The target is the TnpV protein from Lachnospiraceae.

Target sequence: MAIAISYHKGEYGMMYPNIEAEQEKLRLGKFGIMAMEYLEQNHRGRYQMLKMMGRLNEVLQPVEEEANQLLEATVKAYLKKHQPKQKDSTMEMWKIREQAQRTAEETVMAEVINKYH

Starting minibinder sequence: DDDVFDKLADMADKVDDPEFKKEMKKFLKKLKKAIKAVKKKLKKAKKKLKKIDKTKKKKKKKYKKMIKAYKKNLKFFKKTLKKFQKALKDED

Modelled complex:
Amino acid sequence: MAIAISYHKGEYGMMYPNIEAEQEKLRLGKFGIMAMEYLEQNHRGRYQMLKMMGRLNEVLQPVEEEANQLLEATVKAYLKKHQPKQKDSTMEMWKIREQAQRTAEETVMAEVINKYH
Amino acid sequence: DDDVFDKLADMADKVDDPEFKKEMKKFLKKLKKAIKAVKKKLKKAKKKLKKIDKTKKKKKKKYKKMIKAYKKNLKFFKKTLKKFQKALKDED
């Protein structure tokens, strides 16, 4: 829960600071959520402080973007190297794409998600 | 009061990440400033309440409500400081 500090006019015309707990809005896909869970499990103090400061979305968005970029590049490289013998074979192409995705996800987990802190 | 923030700043100095250290100290500075402002407003409100003529019951009620709101904010500040201190302790 993020801590927001705001100033507002009180009921009697007085200006004063206020501290409120508010829910930070996270705009994350699956890799961003995985990185957040990794941070919470392996760097709990850092996670809690970022949460209180309302900076989780800000720090996790680049991780989400990096993970997706690496995934795309890895899938593309795999598909370039592993082409079907029959261009029209839906089954063969599906198998190649499935292996590309699996290999790329393993790479993203090892190089981006499980290193995050 | 100031001792708590000095202790938290010292704990934050032990964090190896310079950017994270900077942001923690920035957050603590904002929190300290806000608490100080609320404490000052609370003190002034209590002073004004004592000066209000006892026959002006409606005005006295309004100030008592305002003082209660300031006290509630200070209680929330104390909880926030405890949470932050615990999180700092958990940081490597």

All structures and binding outcomes described here are computed predictions, not measurements.

The first step puts tyrosine in place of Lys41 and glutamate in place of Asp90. Lys41, on the binder's second helix, only grazes target Met15, while Asp90, on the third, grazes target Arg44 and Gly45. The pair is predicted to be helpful, and both edits enter the parent sequence, the best design so far. Tyr41 lies against target Met14 and Met15, and other binder residues gain contacts with target Tyr7, Tyr12 and Met14. Glu90 stays peripheral, so a ring covering the nonpolar strand is the likelier cause, though neither edit is tested alone.

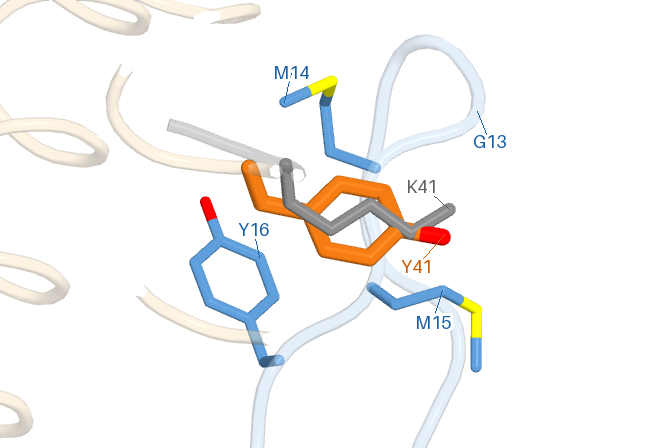
Tyrosine (orange) in place of Lys41 (gray), with target Gly13, Met14, Met15 and Tyr16 in blue. These views use one predicted model apiece and draw its polar contacts as dashes; the description keeps to bonds found in a majority of the models.

Next comes isoleucine in place of Ala87, a third-helix residue resting against target Gly45 and Met49. This is predicted to be very harmful and is dropped. The binder can no longer be placed reliably; probably the helices approach too closely here to admit a branched side chain.

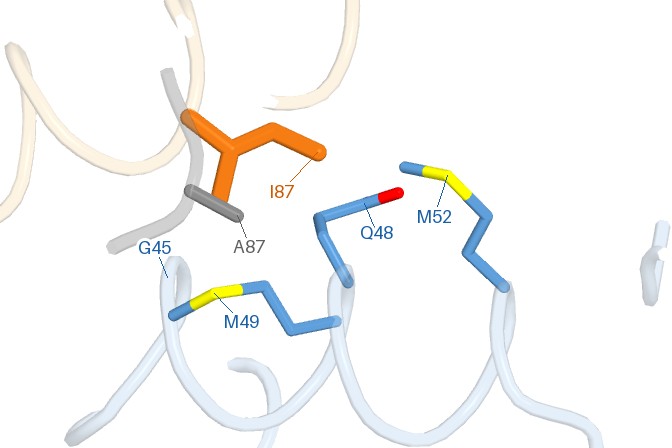
Isoleucine in place of Ala87, near target Gly45, Gln48, Met49 and Met52.

Phenylalanine in place of Ala87, at that same contact, is then paired with leucine in place of Glu19, which forms a salt bridge from the second helix to target Arg55. Together they are predicted to be severely harmful, and neither is kept. No trustworthy arrangement emerges. Crowding at position 87 would fit again, although the leucine may contribute.

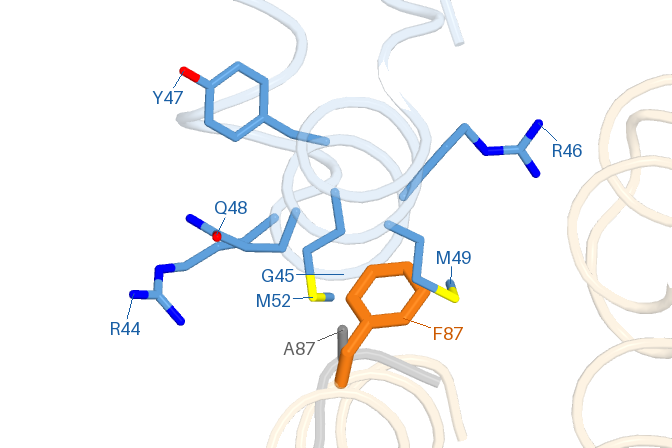
Phenylalanine in place of Ala87, overlaid on the earlier pose, near target Gly45, Gln48 and Met49.

The next step tries alanine in place of Phe27, whose ring extends from the second helix to target Met52 and Met53. The edit is predicted to be very harmful and is discarded. The binding mode becomes uncertain, suggesting that a methyl group cannot fill the ring's space against these methionines.

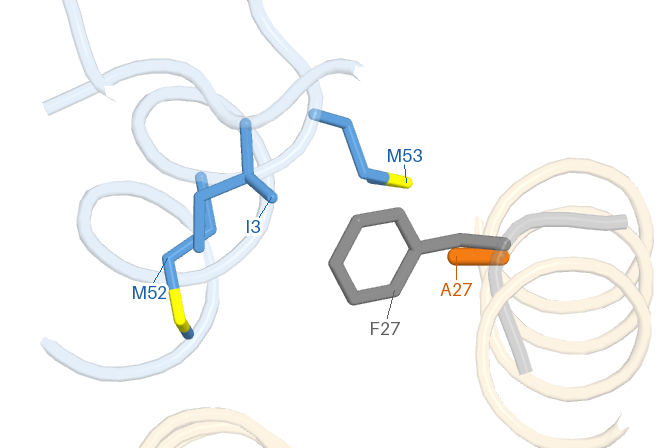
Alanine in place of Phe27, overlaid on the earlier pose, with target Ile3, Met52 and Met53.

Leucine in place of Glu19, the partner of target Arg55, now accompanies tyrosine in place of Phe84, which meets target Met49 and Met52 from the third helix. This combination is predicted to be strongly harmful, so the parent sequence stands. Leu19 trades the salt bridge for contact with target Val59, and Tyr84 keeps both methionines while adding target Met53. Burying a hydroxyl among methionines may be costly, but the two effects cannot be separated.

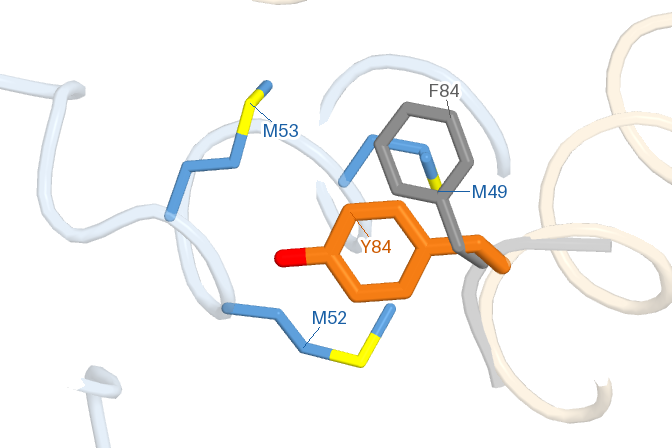
Tyrosine in place of Phe84, with target Met49, Met52 and Met53.

In the binder's terminal loop, tyrosine goes in place of Glu91, which touches target Met49 and holds target Arg46 by a salt bridge and a hydrogen bond to its backbone. The step is predicted to be harmful and is not retained. Tyr91 still leans on both residues but makes neither polar interaction, which suggests that the carboxylate matters more here than bulk.

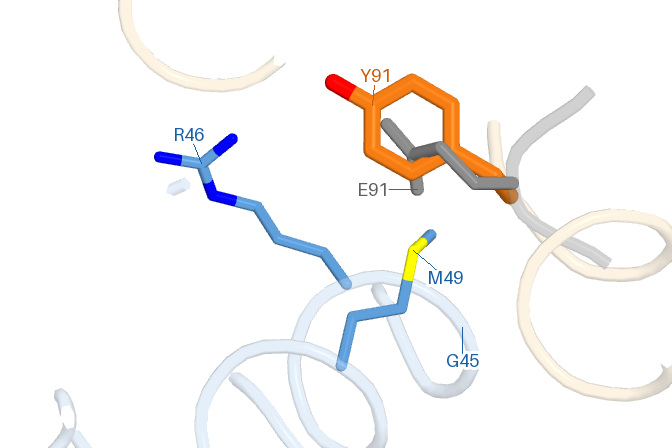
Tyrosine in place of Glu91, beside target Gly45, Arg46 and Met49.

Valine in place of Met24 shortens a second-helix side chain that contacts target Met49. It is predicted to be harmless, though with no gain the parent sequence keeps methionine. Val24 merely brushes target Met49 and Met53, while binder Phe84 picks up target Met53, so neighbouring side chains may cover the patch well enough.

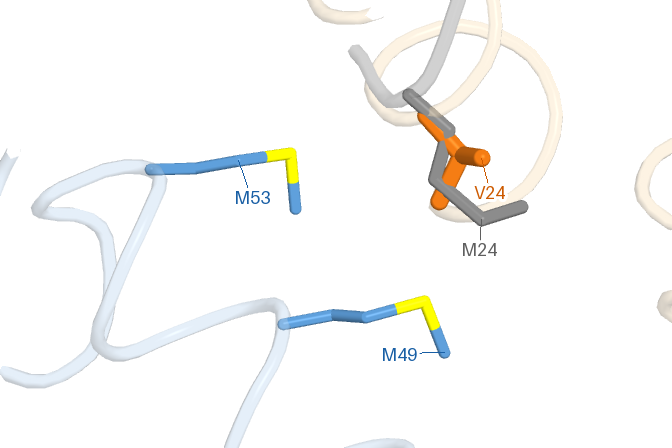
Valine in place of Met24, with target Met49 and Met53.

Methionine in place of Glu19 follows, a single edit at the salt bridge to target Arg55. It is predicted to be harmless, but offers no advantage and is not adopted. Met19 reaches target Val59 instead. Either the bridge is worth little, as is common for exposed ion pairs, or the nonpolar contact compensates.

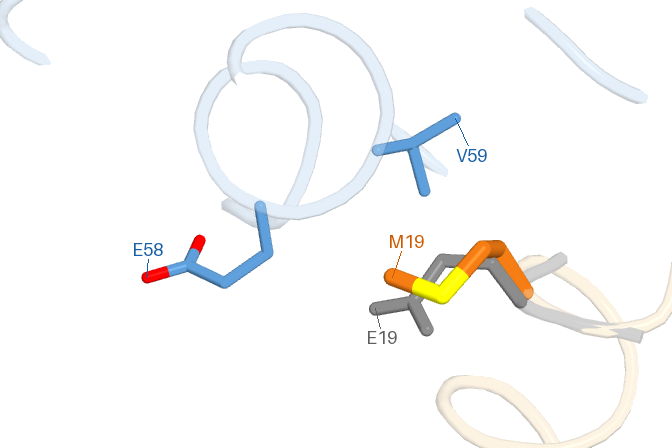
Methionine in place of Glu19, with the old binder overlaid on the new pose, near target Glu58 and Val59.

On the third helix, isoleucine is tried in place of Met66, which lies against target Tyr12, Met14 and Tyr16. This edit is predicted to be helpful and joins the parent sequence. Ile66 itself only skims target Glu11, but binder Ala34 and Ala37 now meet target Pro17, and binder Val38 meets target Tyr16, while a few nearby contacts disappear. The shorter side chain may let the target strand settle against the second helix.

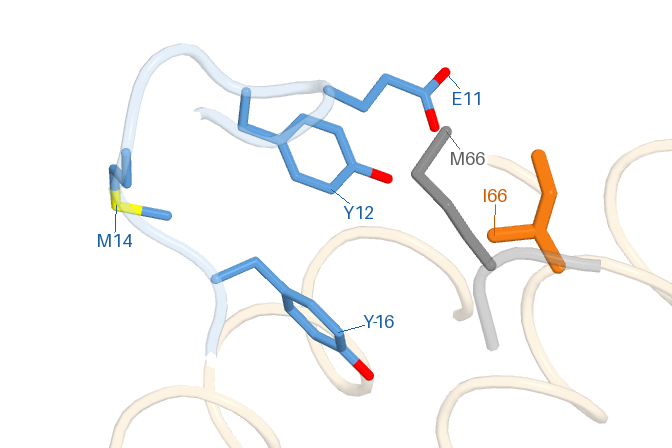
Isoleucine in place of Met66, with target Glu11, Tyr12, Met14 and Tyr16.

The following step combines valine in place of Phe20 with histidine in place of Tyr70. Phe20, on the second helix, nestles among target Arg46, Met49, Leu50 and Met53; Tyr70, on the third, touches target Tyr16. The pair is predicted to be very harmful and is rejected. His70 preserves its contact, but Val20 reaches only target Leu50, and binder Asp17 loses its salt bridge to target Arg46. An underfilled pocket is a plausible cause, without clearing the histidine.

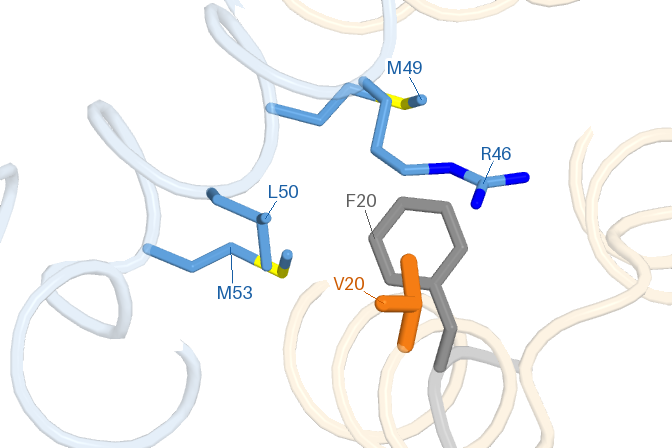
Valine in place of Phe20, with target Arg46, Met49, Leu50 and Met53.

Isoleucine in place of Phe20, in the same pocket, comes with aspartate in place of Glu19, which pairs with target Arg55 but also sits near the like charge of target Glu58. These edits are predicted to be severely harmful, leaving the parent sequence unchanged. Asp19 makes no lasting contact, and Ile20 retains only target Leu50. Loss of the ring is again suspect, though not isolated.

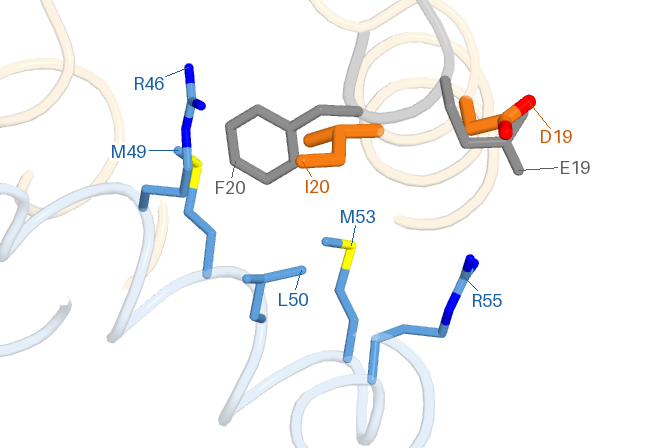
Isoleucine in place of Phe20 and aspartate in place of Glu19, near target Arg46, Leu50 and Arg55.

Histidine in place of Ala34 alters a second-helix position that sits against target Pro17. It is predicted to be very harmful and is set aside. There is no dependable complex to inspect, but a bulky polar ring probably does not fit so close to the strand.

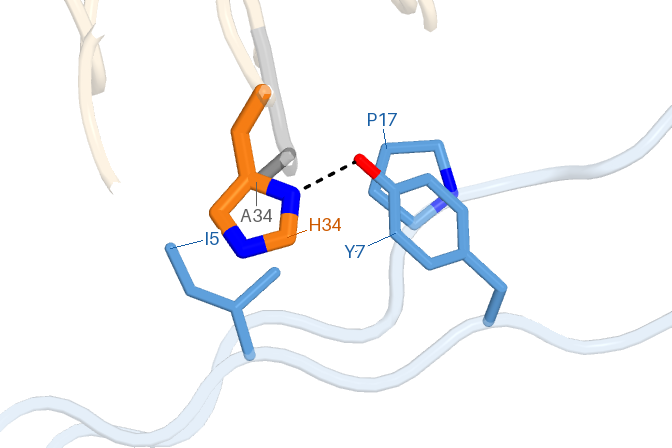
Histidine in place of Ala34, near target Ile5, Tyr7 and Pro17.

Then comes leucine in place of Phe77, a third-helix residue spanning target Ile5, Pro17 and Ile19. The edit is predicted to be harmful, and phenylalanine stays. Leu77 touches only Ile19 of those three, so it seems to have suitable chemistry but too little reach.

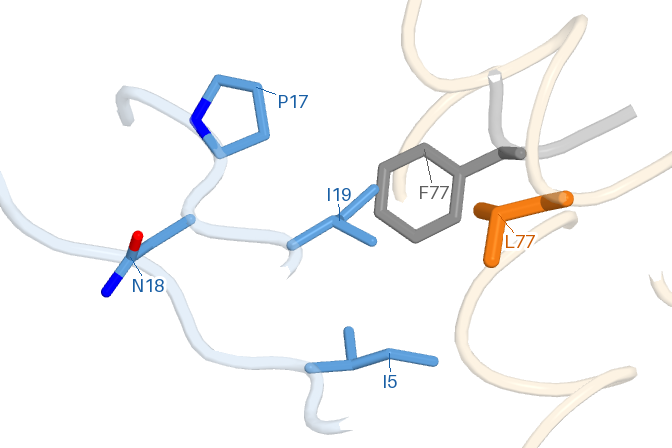
Leucine in place of Phe77, with target Ile5, Pro17 and Ile19.

Tyrosine in place of Phe20 adds a hydroxyl to the ring held by target Arg46, Met49, Leu50 and Met53. This is predicted to be strongly harmful and is dropped. Tyr20 keeps target Met49 and Leu50 but exchanges the other two for target Val59, and the salt bridge from binder Asp17 is lost. The ring apparently shifts to accommodate its hydroxyl, so being aromatic seems insufficient here.

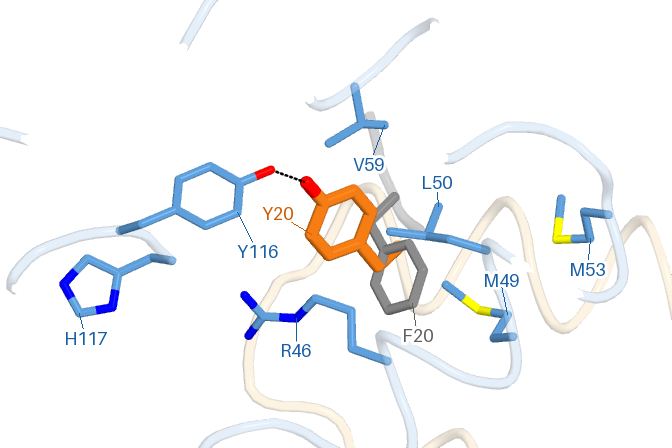
Tyrosine in place of Phe20, among target Arg46, Met49, Leu50, Met53 and Val59.

Serine in place of Asp16 changes a binder loop residue with no persistent hold on the target. The step is predicted to be harmful and is not kept. Ser16 makes no stable contact either, and the contacts do not explain the result.

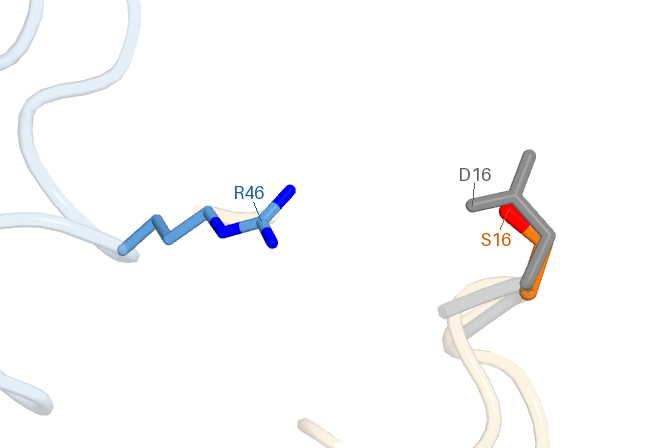
Serine in place of Asp16, with target Arg46.

Leucine is next tried in place of Asn73, which hydrogen bonds from the third helix to target Tyr16 and the backbone of target Pro17. It is predicted to be harmful, so asparagine remains. Leu73 touches target Ile19 but cannot form either bond, and binder Ala34, Val38 and Tyr41 each lose an interaction with the strand. The amide probably helps keep that strand aligned.

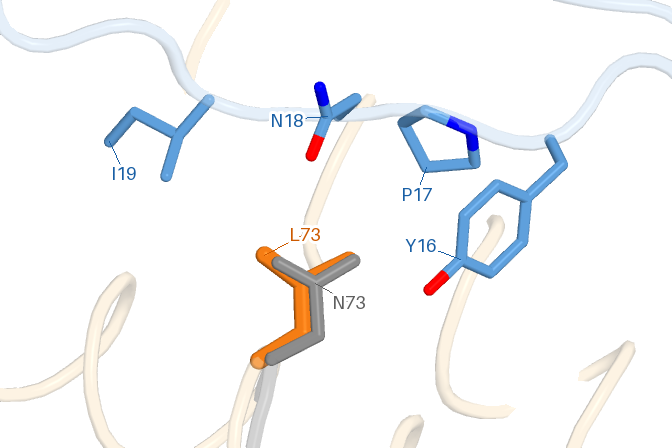
Leucine in place of Asn73, alongside target Tyr16, Pro17, Asn18 and Ile19.

Another step puts glutamate in place of Phe77, which covers target Ile5, Pro17 and Ile19, and threonine in place of Phe84, which covers target Met49, Met52 and Met53. The pair is predicted to be severely harmful and is discarded. The binder has no convincing placement, plausibly because two hydrophobic patches now face polar groups, though each edit's share is unknown.

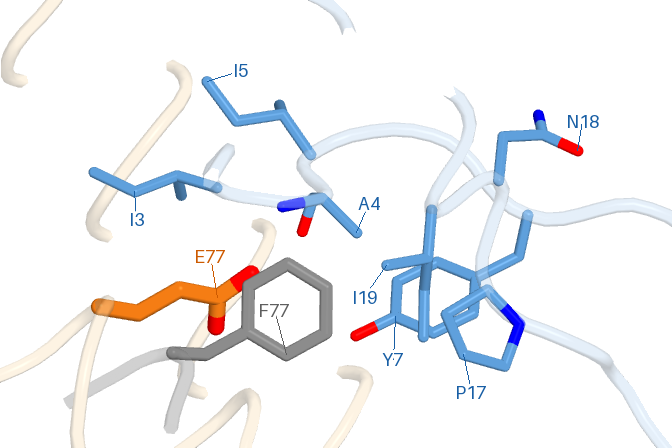
Glutamate in place of Phe77, near target Ile3, Ile5, Pro17 and Ile19.

Threonine in place of Phe20 returns to the pocket formed by target Arg46, Met49, Leu50 and Met53. The edit is predicted to be very harmful and is rejected. Thr20 makes no sustained contact with the target. Taken with valine, isoleucine and tyrosine, this suggests that the pocket needs a side chain both large and wholly nonpolar.

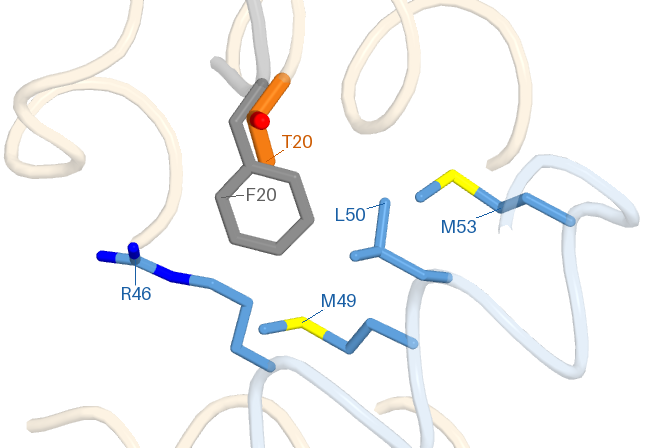
Threonine in place of Phe20, with target Arg46, Met49, Leu50 and Met53.

The best design overall carries tyrosine in place of Lys41, isoleucine in place of Met66 and glutamate in place of Asp90. It is predicted to be a far better binder than the starting design, with a confidently modelled interface.

Final sequence: DDDVFDKLADMADKVDDPEFKKEMKKFLKKLKKAIKAVKKYLKKAKKKLKKIDKTKKKKKKKYKKIIKAYKKNLKFFKKTLKKFQKALKEED

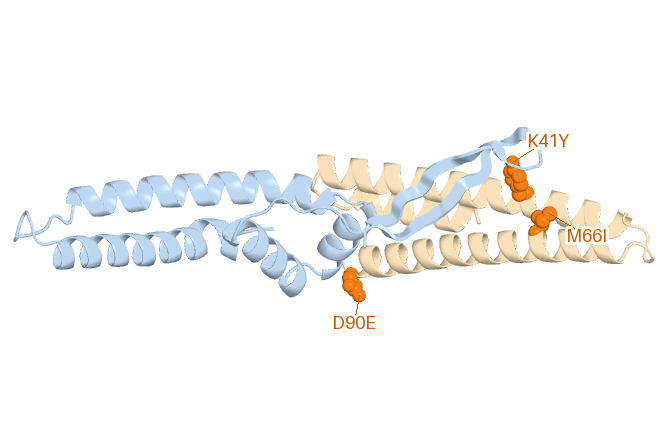
The final complex, with the target pale blue, the binder pale orange and the side chains that differ from the start as orange spheres.

The predictions favor a binder that covers two largely nonpolar surfaces of this target. Against the helical patch of target Met49, Leu50, Met52 and Met53, they favor phenylalanine at binder positions 20 and 27, and probably at 84, which is edited only in pairs. Position 87 is best kept small, and glutamate at 91 suits target Arg46. Positions 19 and 24 have some latitude, accepting methionine and valine respectively.

Along the target's strands, the predictions favor binder Phe77 across target Ile5, Pro17 and Ile19, a hydrogen-bonding asparagine at binder position 73, a small residue at 34, isoleucine over methionine at 66, and probably tyrosine at 41. Binder Asp16 is preferred to serine for reasons that remain unclear. The predictions argue against adding bulk at the close-fitting alanines, shrinking the phenylalanines or making them polar, and giving up hydrogen bonds to the target's backbone for nonpolar contact alone.